Reading the interface of a minibinder for dihydrofolate reductase

A loop proline sits at the heart of this site on dihydrofolate reductase from Bacteroidales, offering its nonpolar ring to a 68-residue minibinder. Around it lie leucines, phenylalanines, a histidine and several positively charged side chains. Every structure and binding outcome here is a computer prediction rather than a measurement.

Target sequence: MPEIHIIAAVARNGAIGRRGDLLFHISADLRRFKSLTMGCPIIMGRKTFESFPKGALPGRRNIVVTRDSGYSRPGIETAGSIREAVAMCDGADTGRIYIIGGGEIYRQSIHLADVLDLTEIDADVTDADTFFPPVPPGAWTETESTQYVVATDTTPPYRFTTFRRVRTQDQSL

Starting binder sequence: MEEILRQIIEEALERRGLPDYRVRSFSLKGDELVGIAENEDGRRVRVLLFLEEHNGEPIPIMANVQPL

The predicted pose of the binder on its target:
């Protein structure tokens, strides 16, 4: 089974979205998204897929989670659940799969994830309506982080962090 | 190339339900395409697109549309 990654950009207090849109357009984050996901399956909700300006992202297996069994678009596969989507990715060549949002998908999938690839955005967003699920201390270890990038007129400070799930497999009965 | 980039912006606007907007200016810096578009009522939006190259063709993979 491939390593399950969640990739997300998260502002203070867990904010990730506002009225169906991303909170910020950060070029370095989008380059990182491309670099990390290329060649891997990407799993997303219908809203996230429909936000793409030209449909399915090239070079990646696009899997859309939806309750609508009739939903079909060029270049995608569909799944009725996160668990079904993950099962469809068994044997992925890169050994990694990426869950890319939105908020409902993150909430349903975080308990399955091995790795959180987060962009931490140092800004308050008072009108956010979508939030990243809690990341309990003790369940996750920060393994990498960058320095905060200095703010510009259009971009708040941000950094990249990687969290890995603490594994306690020797505790199972 | 200029005609291709203009068309990318206009298609992105159409998918967002803004087919009556026309590109007035744009710039490309690396993988970032930024356009200003305007409708007949004089309302303007900024369109920000992140591009990937696939088979020599620029493909927008992310868009943000901001009212001005």

The binder meets the target mainly through its first helix and strands 2 to 4. All mutations are in the binder, and each variant is built on, and compared with, the best design so far.

Is Glu11→Lys/Phe50→Val/Ala63→Gly an upgrade or a downgrade?

Result: A large predicted downgrade. No reliable bound structure emerges, so only the old contacts offer clues. The mutations reverse a charge paired with target Lys54, shrink the side chain against target Leu30 and Arg31, and remove a methyl from beside the target's central proline, Pro53.

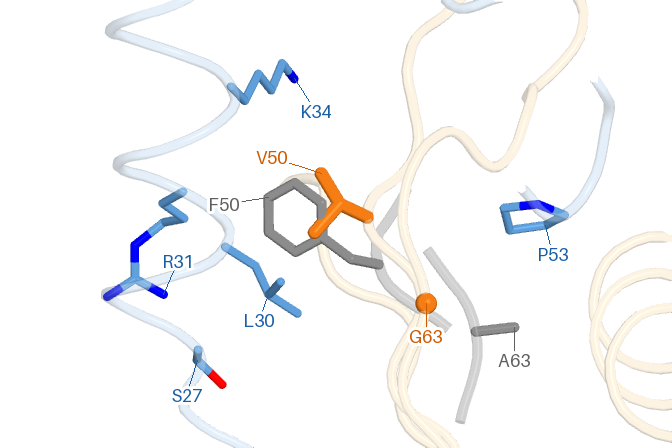
Phe50→Val and Ala63→Gly, with old side chains gray, new ones orange, and target residues including Leu30, Arg31 and Pro53 blue. In every panel, a dashed line is a polar contact in that particular model; the discussion ignores those that don't recur across predictions.

What does Arg15→Lys/Glu32→Asp do to binding?

Result: It enhances predicted binding, and both mutations are kept. On the helix, Lys15 still rests on target Pro53 and hydrogen-bonds to the backbone of Phe52, though no longer to that of Pro53. On strand 2, the shorter Asp32 retains the bonds to target His25 and Ser27. Binder Asn64 gains a bond to the target's Leu22 backbone, while binder Asp31 loses its salt bridge to target Arg31. Neither mutation can be credited alone.

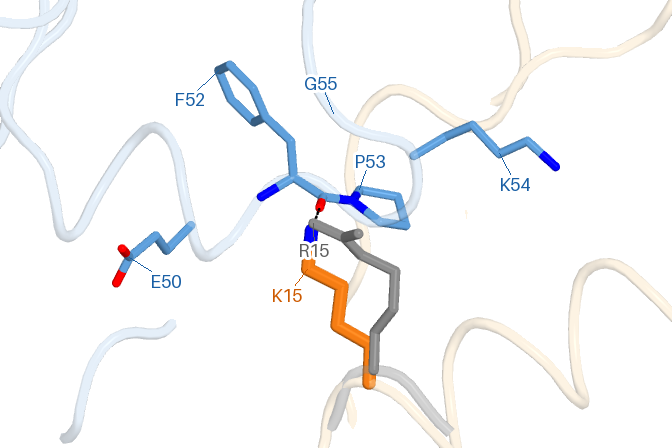
Arg15→Lys beside target Glu50, Phe52 and Pro53.

Would Glu52→Gln disrupt binding?

Result: No, modelled binding improves, and Gln52 is carried forward. This strand 3 residue trades a salt bridge with target Arg60 for hydrogen bonds to Arg60 and the Pro58 backbone. Its packing spreads from target Lys34 to Met38 and Pro58. An amide can donate a hydrogen bond as well as accept one, which probably suits this spot better than a carboxylate does.

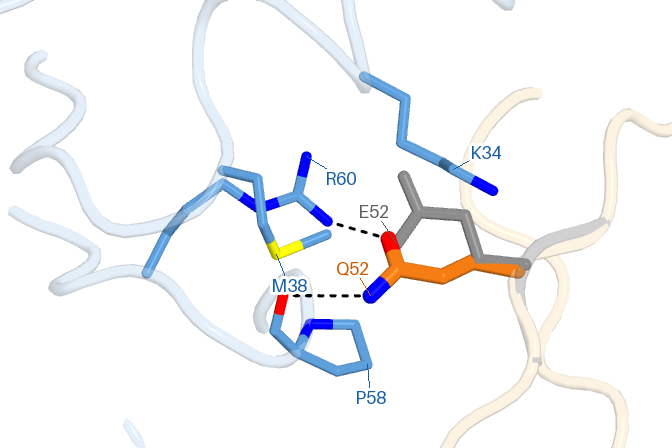
Glu52→Gln among target Lys34, Met38, Pro58 and Arg60.

Is Lys15→His/Gln52→Leu/Ile61→Val a step up or down?

Result: A long step down in predicted binding. His15 still bonds to the target backbone and Val61 still touches target Leu57, but Leu52 cannot make glutamine's hydrogen bonds. Binder Leu49, Phe50 and Ile59 also lose packing, so the damage may have several sources.

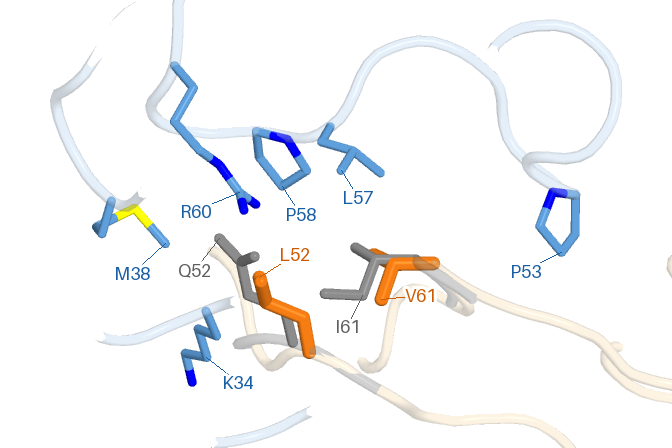
Gln52→Leu and Ile61→Val near target Leu57, Pro58 and Arg60.

How does Glu10→Lys affect binding?

Result: Predicted binding is about the same, and the mutation is not kept. Neither side chain at this helix position holds a lasting contact with the target, which likely explains why a charge reversal is tolerated.

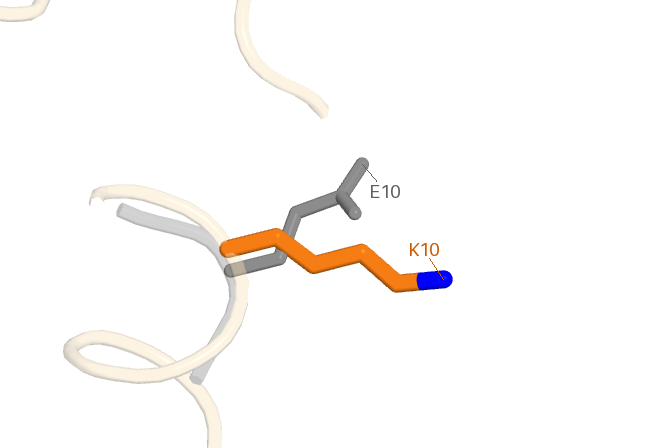
Glu10→Lys, with no target residue close enough to draw.

Would Gln52→His/Pro60→Ile disrupt binding?

Result: Yes, predicted binding suffers severely, and the binder cannot be placed with confidence. Histidine may not reproduce glutamine's bonding geometry, and isoleucine replaces a rigid ring that lies against target Pro53 and Lys54. Either could be responsible.

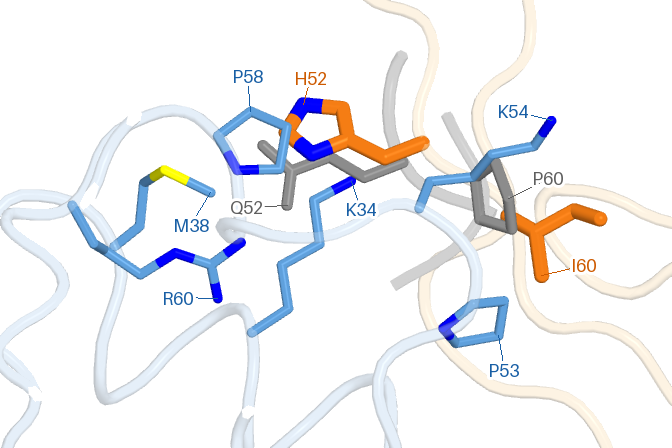
Gln52→His and Pro60→Ile with target Pro53, Lys54, Pro58 and Arg60.

Is Ile8→Thr/Met62→Phe/Ala63→Met an upgrade or a downgrade?

Result: Neither; it is a predicted sideways move and is not adopted. Position 8 has no steady target contact. On strand 4, Phe62 meets the same target residues as methionine (Leu30, Phe33 and Phe52), and Met63 stays on Pro53. These nonpolar surfaces seem to accept larger side chains, although the salt bridge from binder Glu11 to target Lys54 disappears.

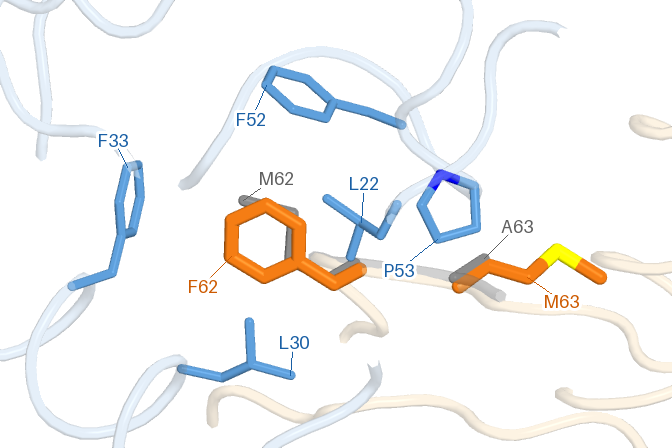
Met62→Phe and Ala63→Met by target Leu30, Phe33, Phe52 and Pro53.

What does Gln52→Leu do on its own?

Result: It greatly impairs computed binding. Leucine touches target Lys34, Met38 and Pro58 just as glutamine does, but the hydrogen bonds to Pro58 and Arg60 vanish. Packing alone appears insufficient here.

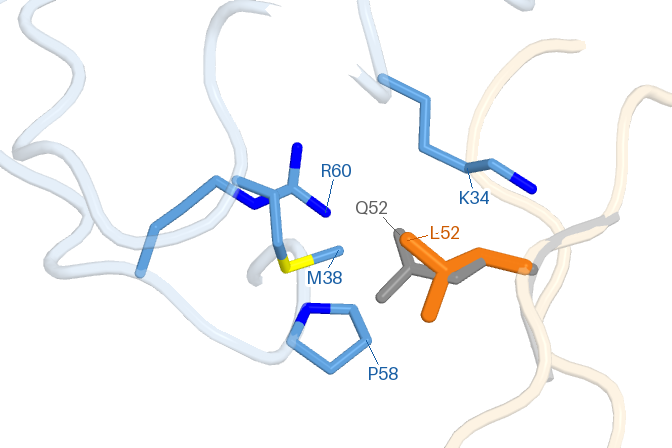
Gln52→Leu among target Lys34, Met38, Pro58 and Arg60.

Would Lys15→Phe/Asp32→Leu/Leu48→Arg disturb binding?

Result: Yes, the predicted loss is large, with no dependable complex to inspect. Phenylalanine and leucine lack the polar groups that bond to the target's Phe52 backbone, His25 and Ser27. Arginine also puts a charge where a nonpolar side chain meets target His25.

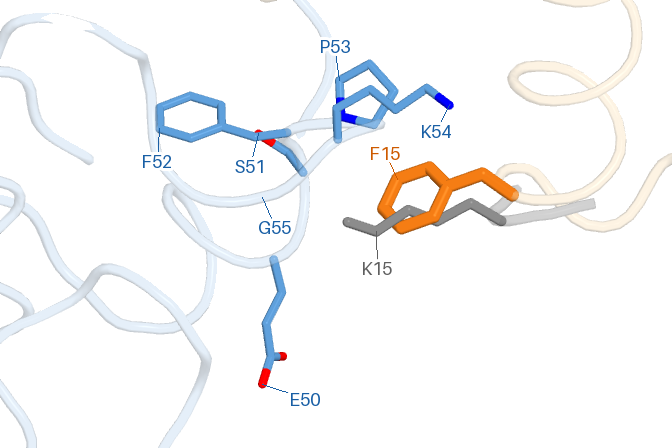
Lys15→Phe beside the target stretch from Glu50 to Gly55.

Is Ile61→Tyr a gain or a loss?

Result: A heavy loss in modelled binding. Isoleucine on strand 4 touches target Leu57, whereas tyrosine also reaches Phe33 and Lys34 and hydrogen-bonds to Arg60. Meanwhile, binder Gln52 loses its hold on target Met38 and Pro58. The bulky ring seems to win its contacts by displacing a more valuable neighbor.

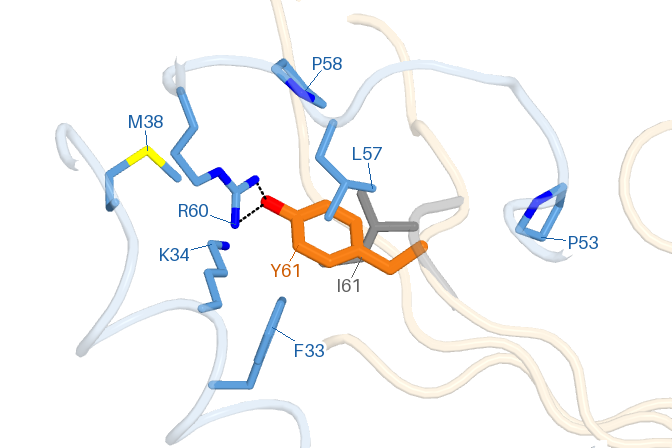
Ile61→Tyr amid target Phe33, Lys34, Leu57 and Arg60.

What does Val45→Ile/Leu48→Ile/Ala63→Met do to binding?

Result: It enhances predicted binding, and all three mutations join the best design so far. Ile48 stays against target His25 and Met63 against Pro53, while position 45 makes no lasting contact. Binder Lys15 and Arg16 gain bonds to the backbones of target Glu50 and Ser51, respectively, and binder Asp32 settles against His25, though binder Phe50 leaves target Lys34. A subtly better seating may explain the gain, but no single mutation is isolated.

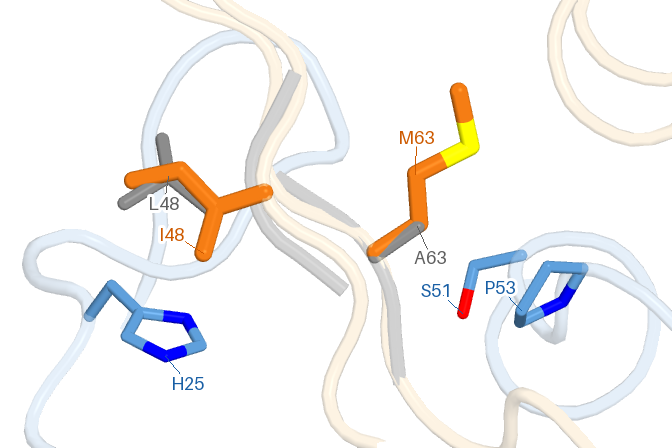
Ala63→Met and Leu48→Ile with target His25, Ser51 and Pro53.

Would Phe50→Met/Gln52→Leu/Ile59→Ala disrupt binding?

Result: Yes, computed binding falls sharply, and the binder's placement is uncertain. Besides removing the Gln52 amide, the variant gives up the ring against target Leu30 and Arg31 and trims the side chain lying on target Lys54 and Pro58.

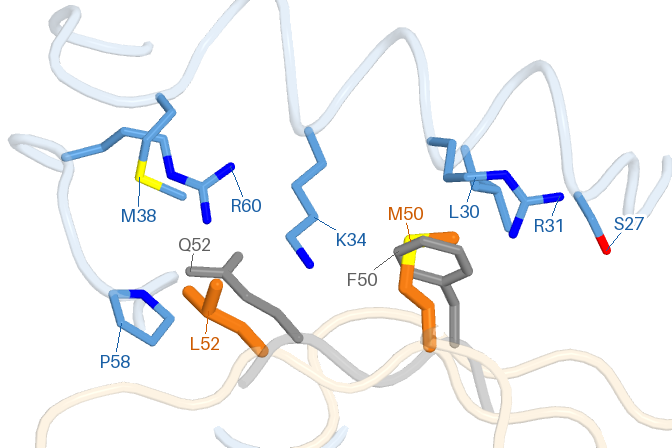
Gln52→Leu and Phe50→Met near target Leu30, Arg31, Pro58 and Arg60.

Is Ile48→Val/Phe50→Val/Asn64→Glu an upgrade or a downgrade?

Result: A major predicted downgrade. Val48 still touches target His25, and Glu64 swaps a bond to the target's Leu22 backbone for bonds to His25. Val50 keeps target Leu30 but loses Arg31. Elsewhere, new contacts form with target Lys34 while others with Glu50 and Phe52 drop away, suggesting an unfavorable shift of the binder.

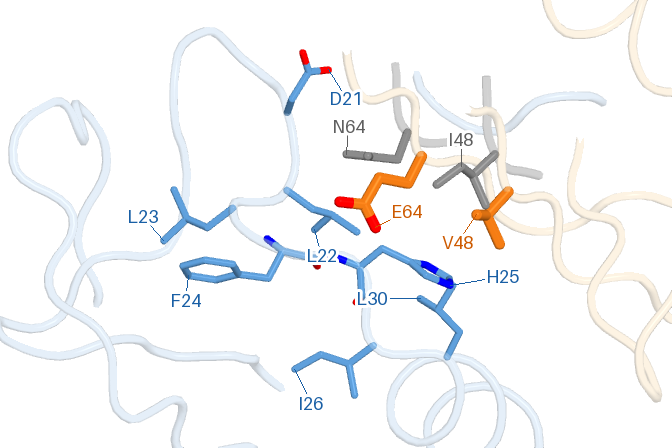
Asn64→Glu and Ile48→Val around target Leu22 and His25.

How does Arg16→Lys/Gln52→Leu change binding?

Result: It impairs predicted binding. Lys16 preserves the salt bridge to target Asp21 but not arginine's bond to the Ser51 backbone. Leu52 touches only target Lys34, letting go of Pro58 and Arg60.

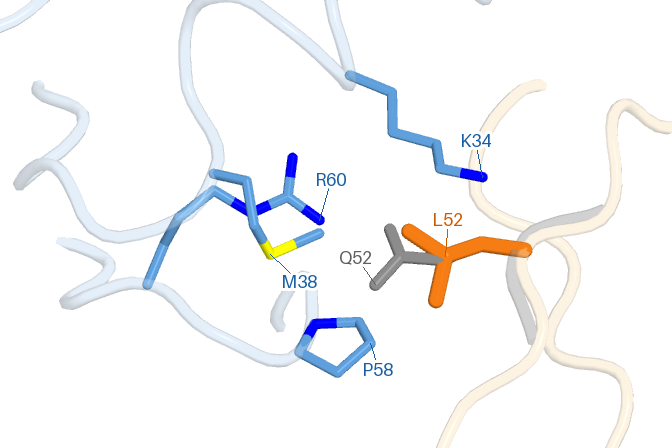
Gln52→Leu beside target Lys34, Met38, Pro58 and Arg60.

Would Lys15→Arg/Ile48→Val/Ile61→Gly disrupt binding?

Result: Yes, binding is predicted to be far weaker, with no trustworthy bound arrangement. Arg15 and Val48 each contact the target in other designs, which casts suspicion on Gly61 without proving it responsible. Glycine leaves no side chain for target Leu57 and may loosen the strand.

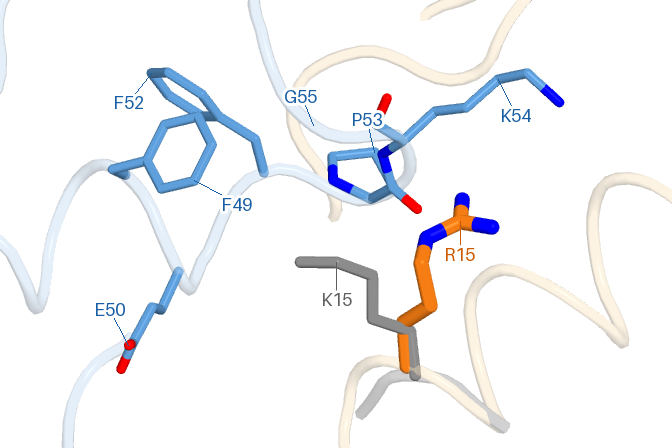
Lys15→Arg, laid onto the earlier design's pose, near target Glu50, Phe52 and Pro53.

Is Ala12→Ser/Arg16→Lys/Phe50→Met a step up or down?

Result: A predicted step down. Position 12 only grazes target Pro53 either way. Lys16 again lacks the bond to target Ser51, and Met50 reaches target Leu30 but not Arg31. A flat aromatic ring may span that pair better than a flexible chain.

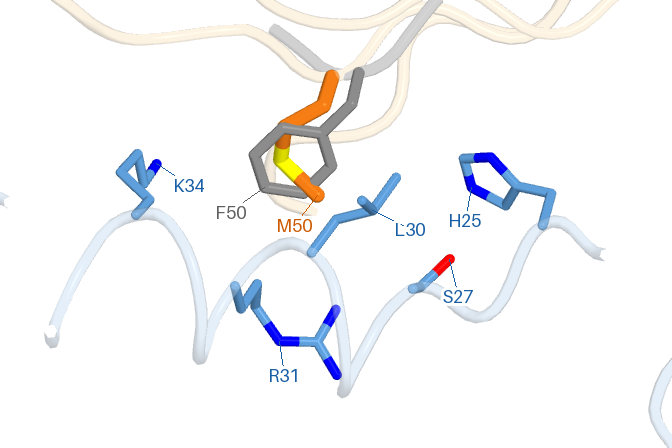
Phe50→Met near target Leu30, Arg31 and Lys34.

What does Asp32→Ser do to binding?

Result: It weakens modelled binding. Serine still hydrogen-bonds to target His25 and Ser27 but no longer rests against the histidine. That lost packing, or the lost negative charge, may account for the difference.

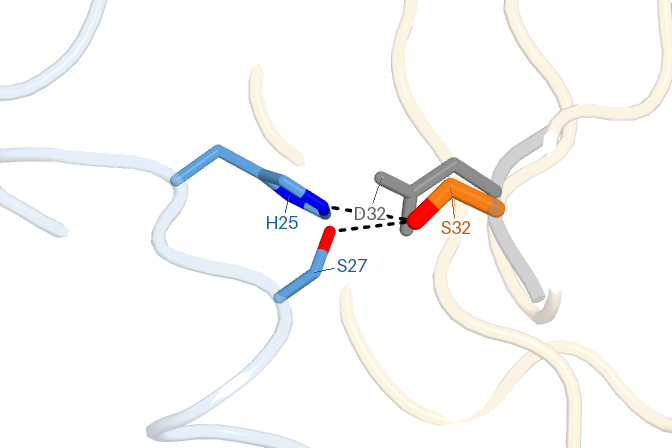
Asp32→Ser with target His25 and Ser27.

Would Gln52→Leu alone disrupt binding in the updated design?

Result: Yes, predicted binding declines. Leucine keeps the packing against target Lys34 and Pro58 but again forfeits the hydrogen bonds to Pro58 and Arg60. Binder Arg16 also releases target Ser51, and a regained salt bridge from binder Asp31 to target Arg31 apparently cannot compensate.

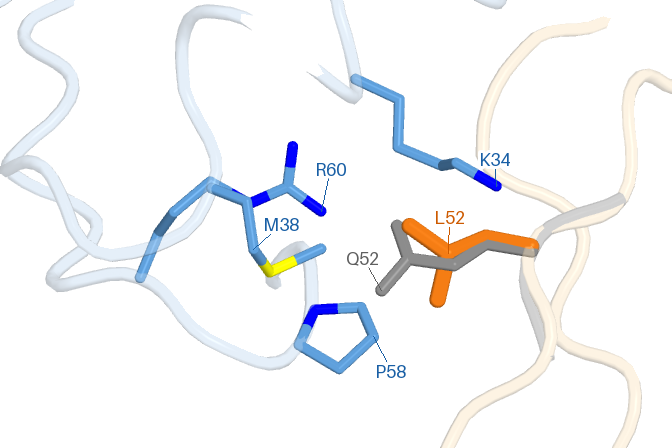
Gln52→Leu with target Lys34, Met38, Pro58 and Arg60.

The best design overall carries Arg15→Lys/Glu32→Asp/Val45→Ile/Leu48→Ile/Glu52→Gln/Ala63→Met. It is predicted to bind far better than the start, and its interface is modelled with confidence.

Final binder sequence: MEEILRQIIEEALEKRGLPDYRVRSFSLKGDDLVGIAENEDGRRIRVILFLQEHNGEPIPIMMNVQPL

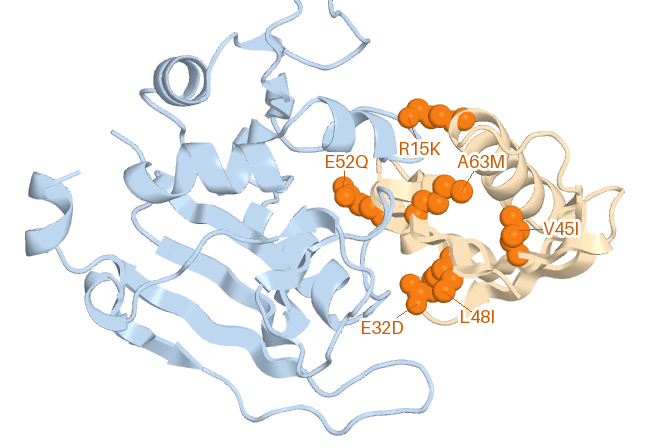
The whole final complex, with the target pale blue, the binder pale orange and side chains that differ from the start as orange spheres.

What does this target want from a binder? The predictions most clearly favor glutamine at binder position 52, where an amide can bond to both the target's Pro58 backbone and Arg60. They also prefer aspartate to serine at position 32, facing target His25 and Ser27. On the helix, Lys15 and Arg16 bond to the target backbone just before Pro53, and Arg16 pairs with target Asp21, though the evidence for both comes from combined mutations.

Between these polar anchors, the favored design is nonpolar. Binder Phe50 lies across target Leu30 and Arg31, binder Ile61 meets target Leu57, and binder Ile48 meets target His25. Binder Met62 covers the target's Leu30, Phe33 and Phe52, while binder Leu49, Pro60 and Met63 surround target Pro53.

The predictions argue against leucine at binder position 52 and tyrosine at 61. Less directly, they discourage replacing Phe50 or Pro60, or cutting back Ile59 or Ile61. Extra contacts are not expected to help if they cost Gln52 its hold on the target.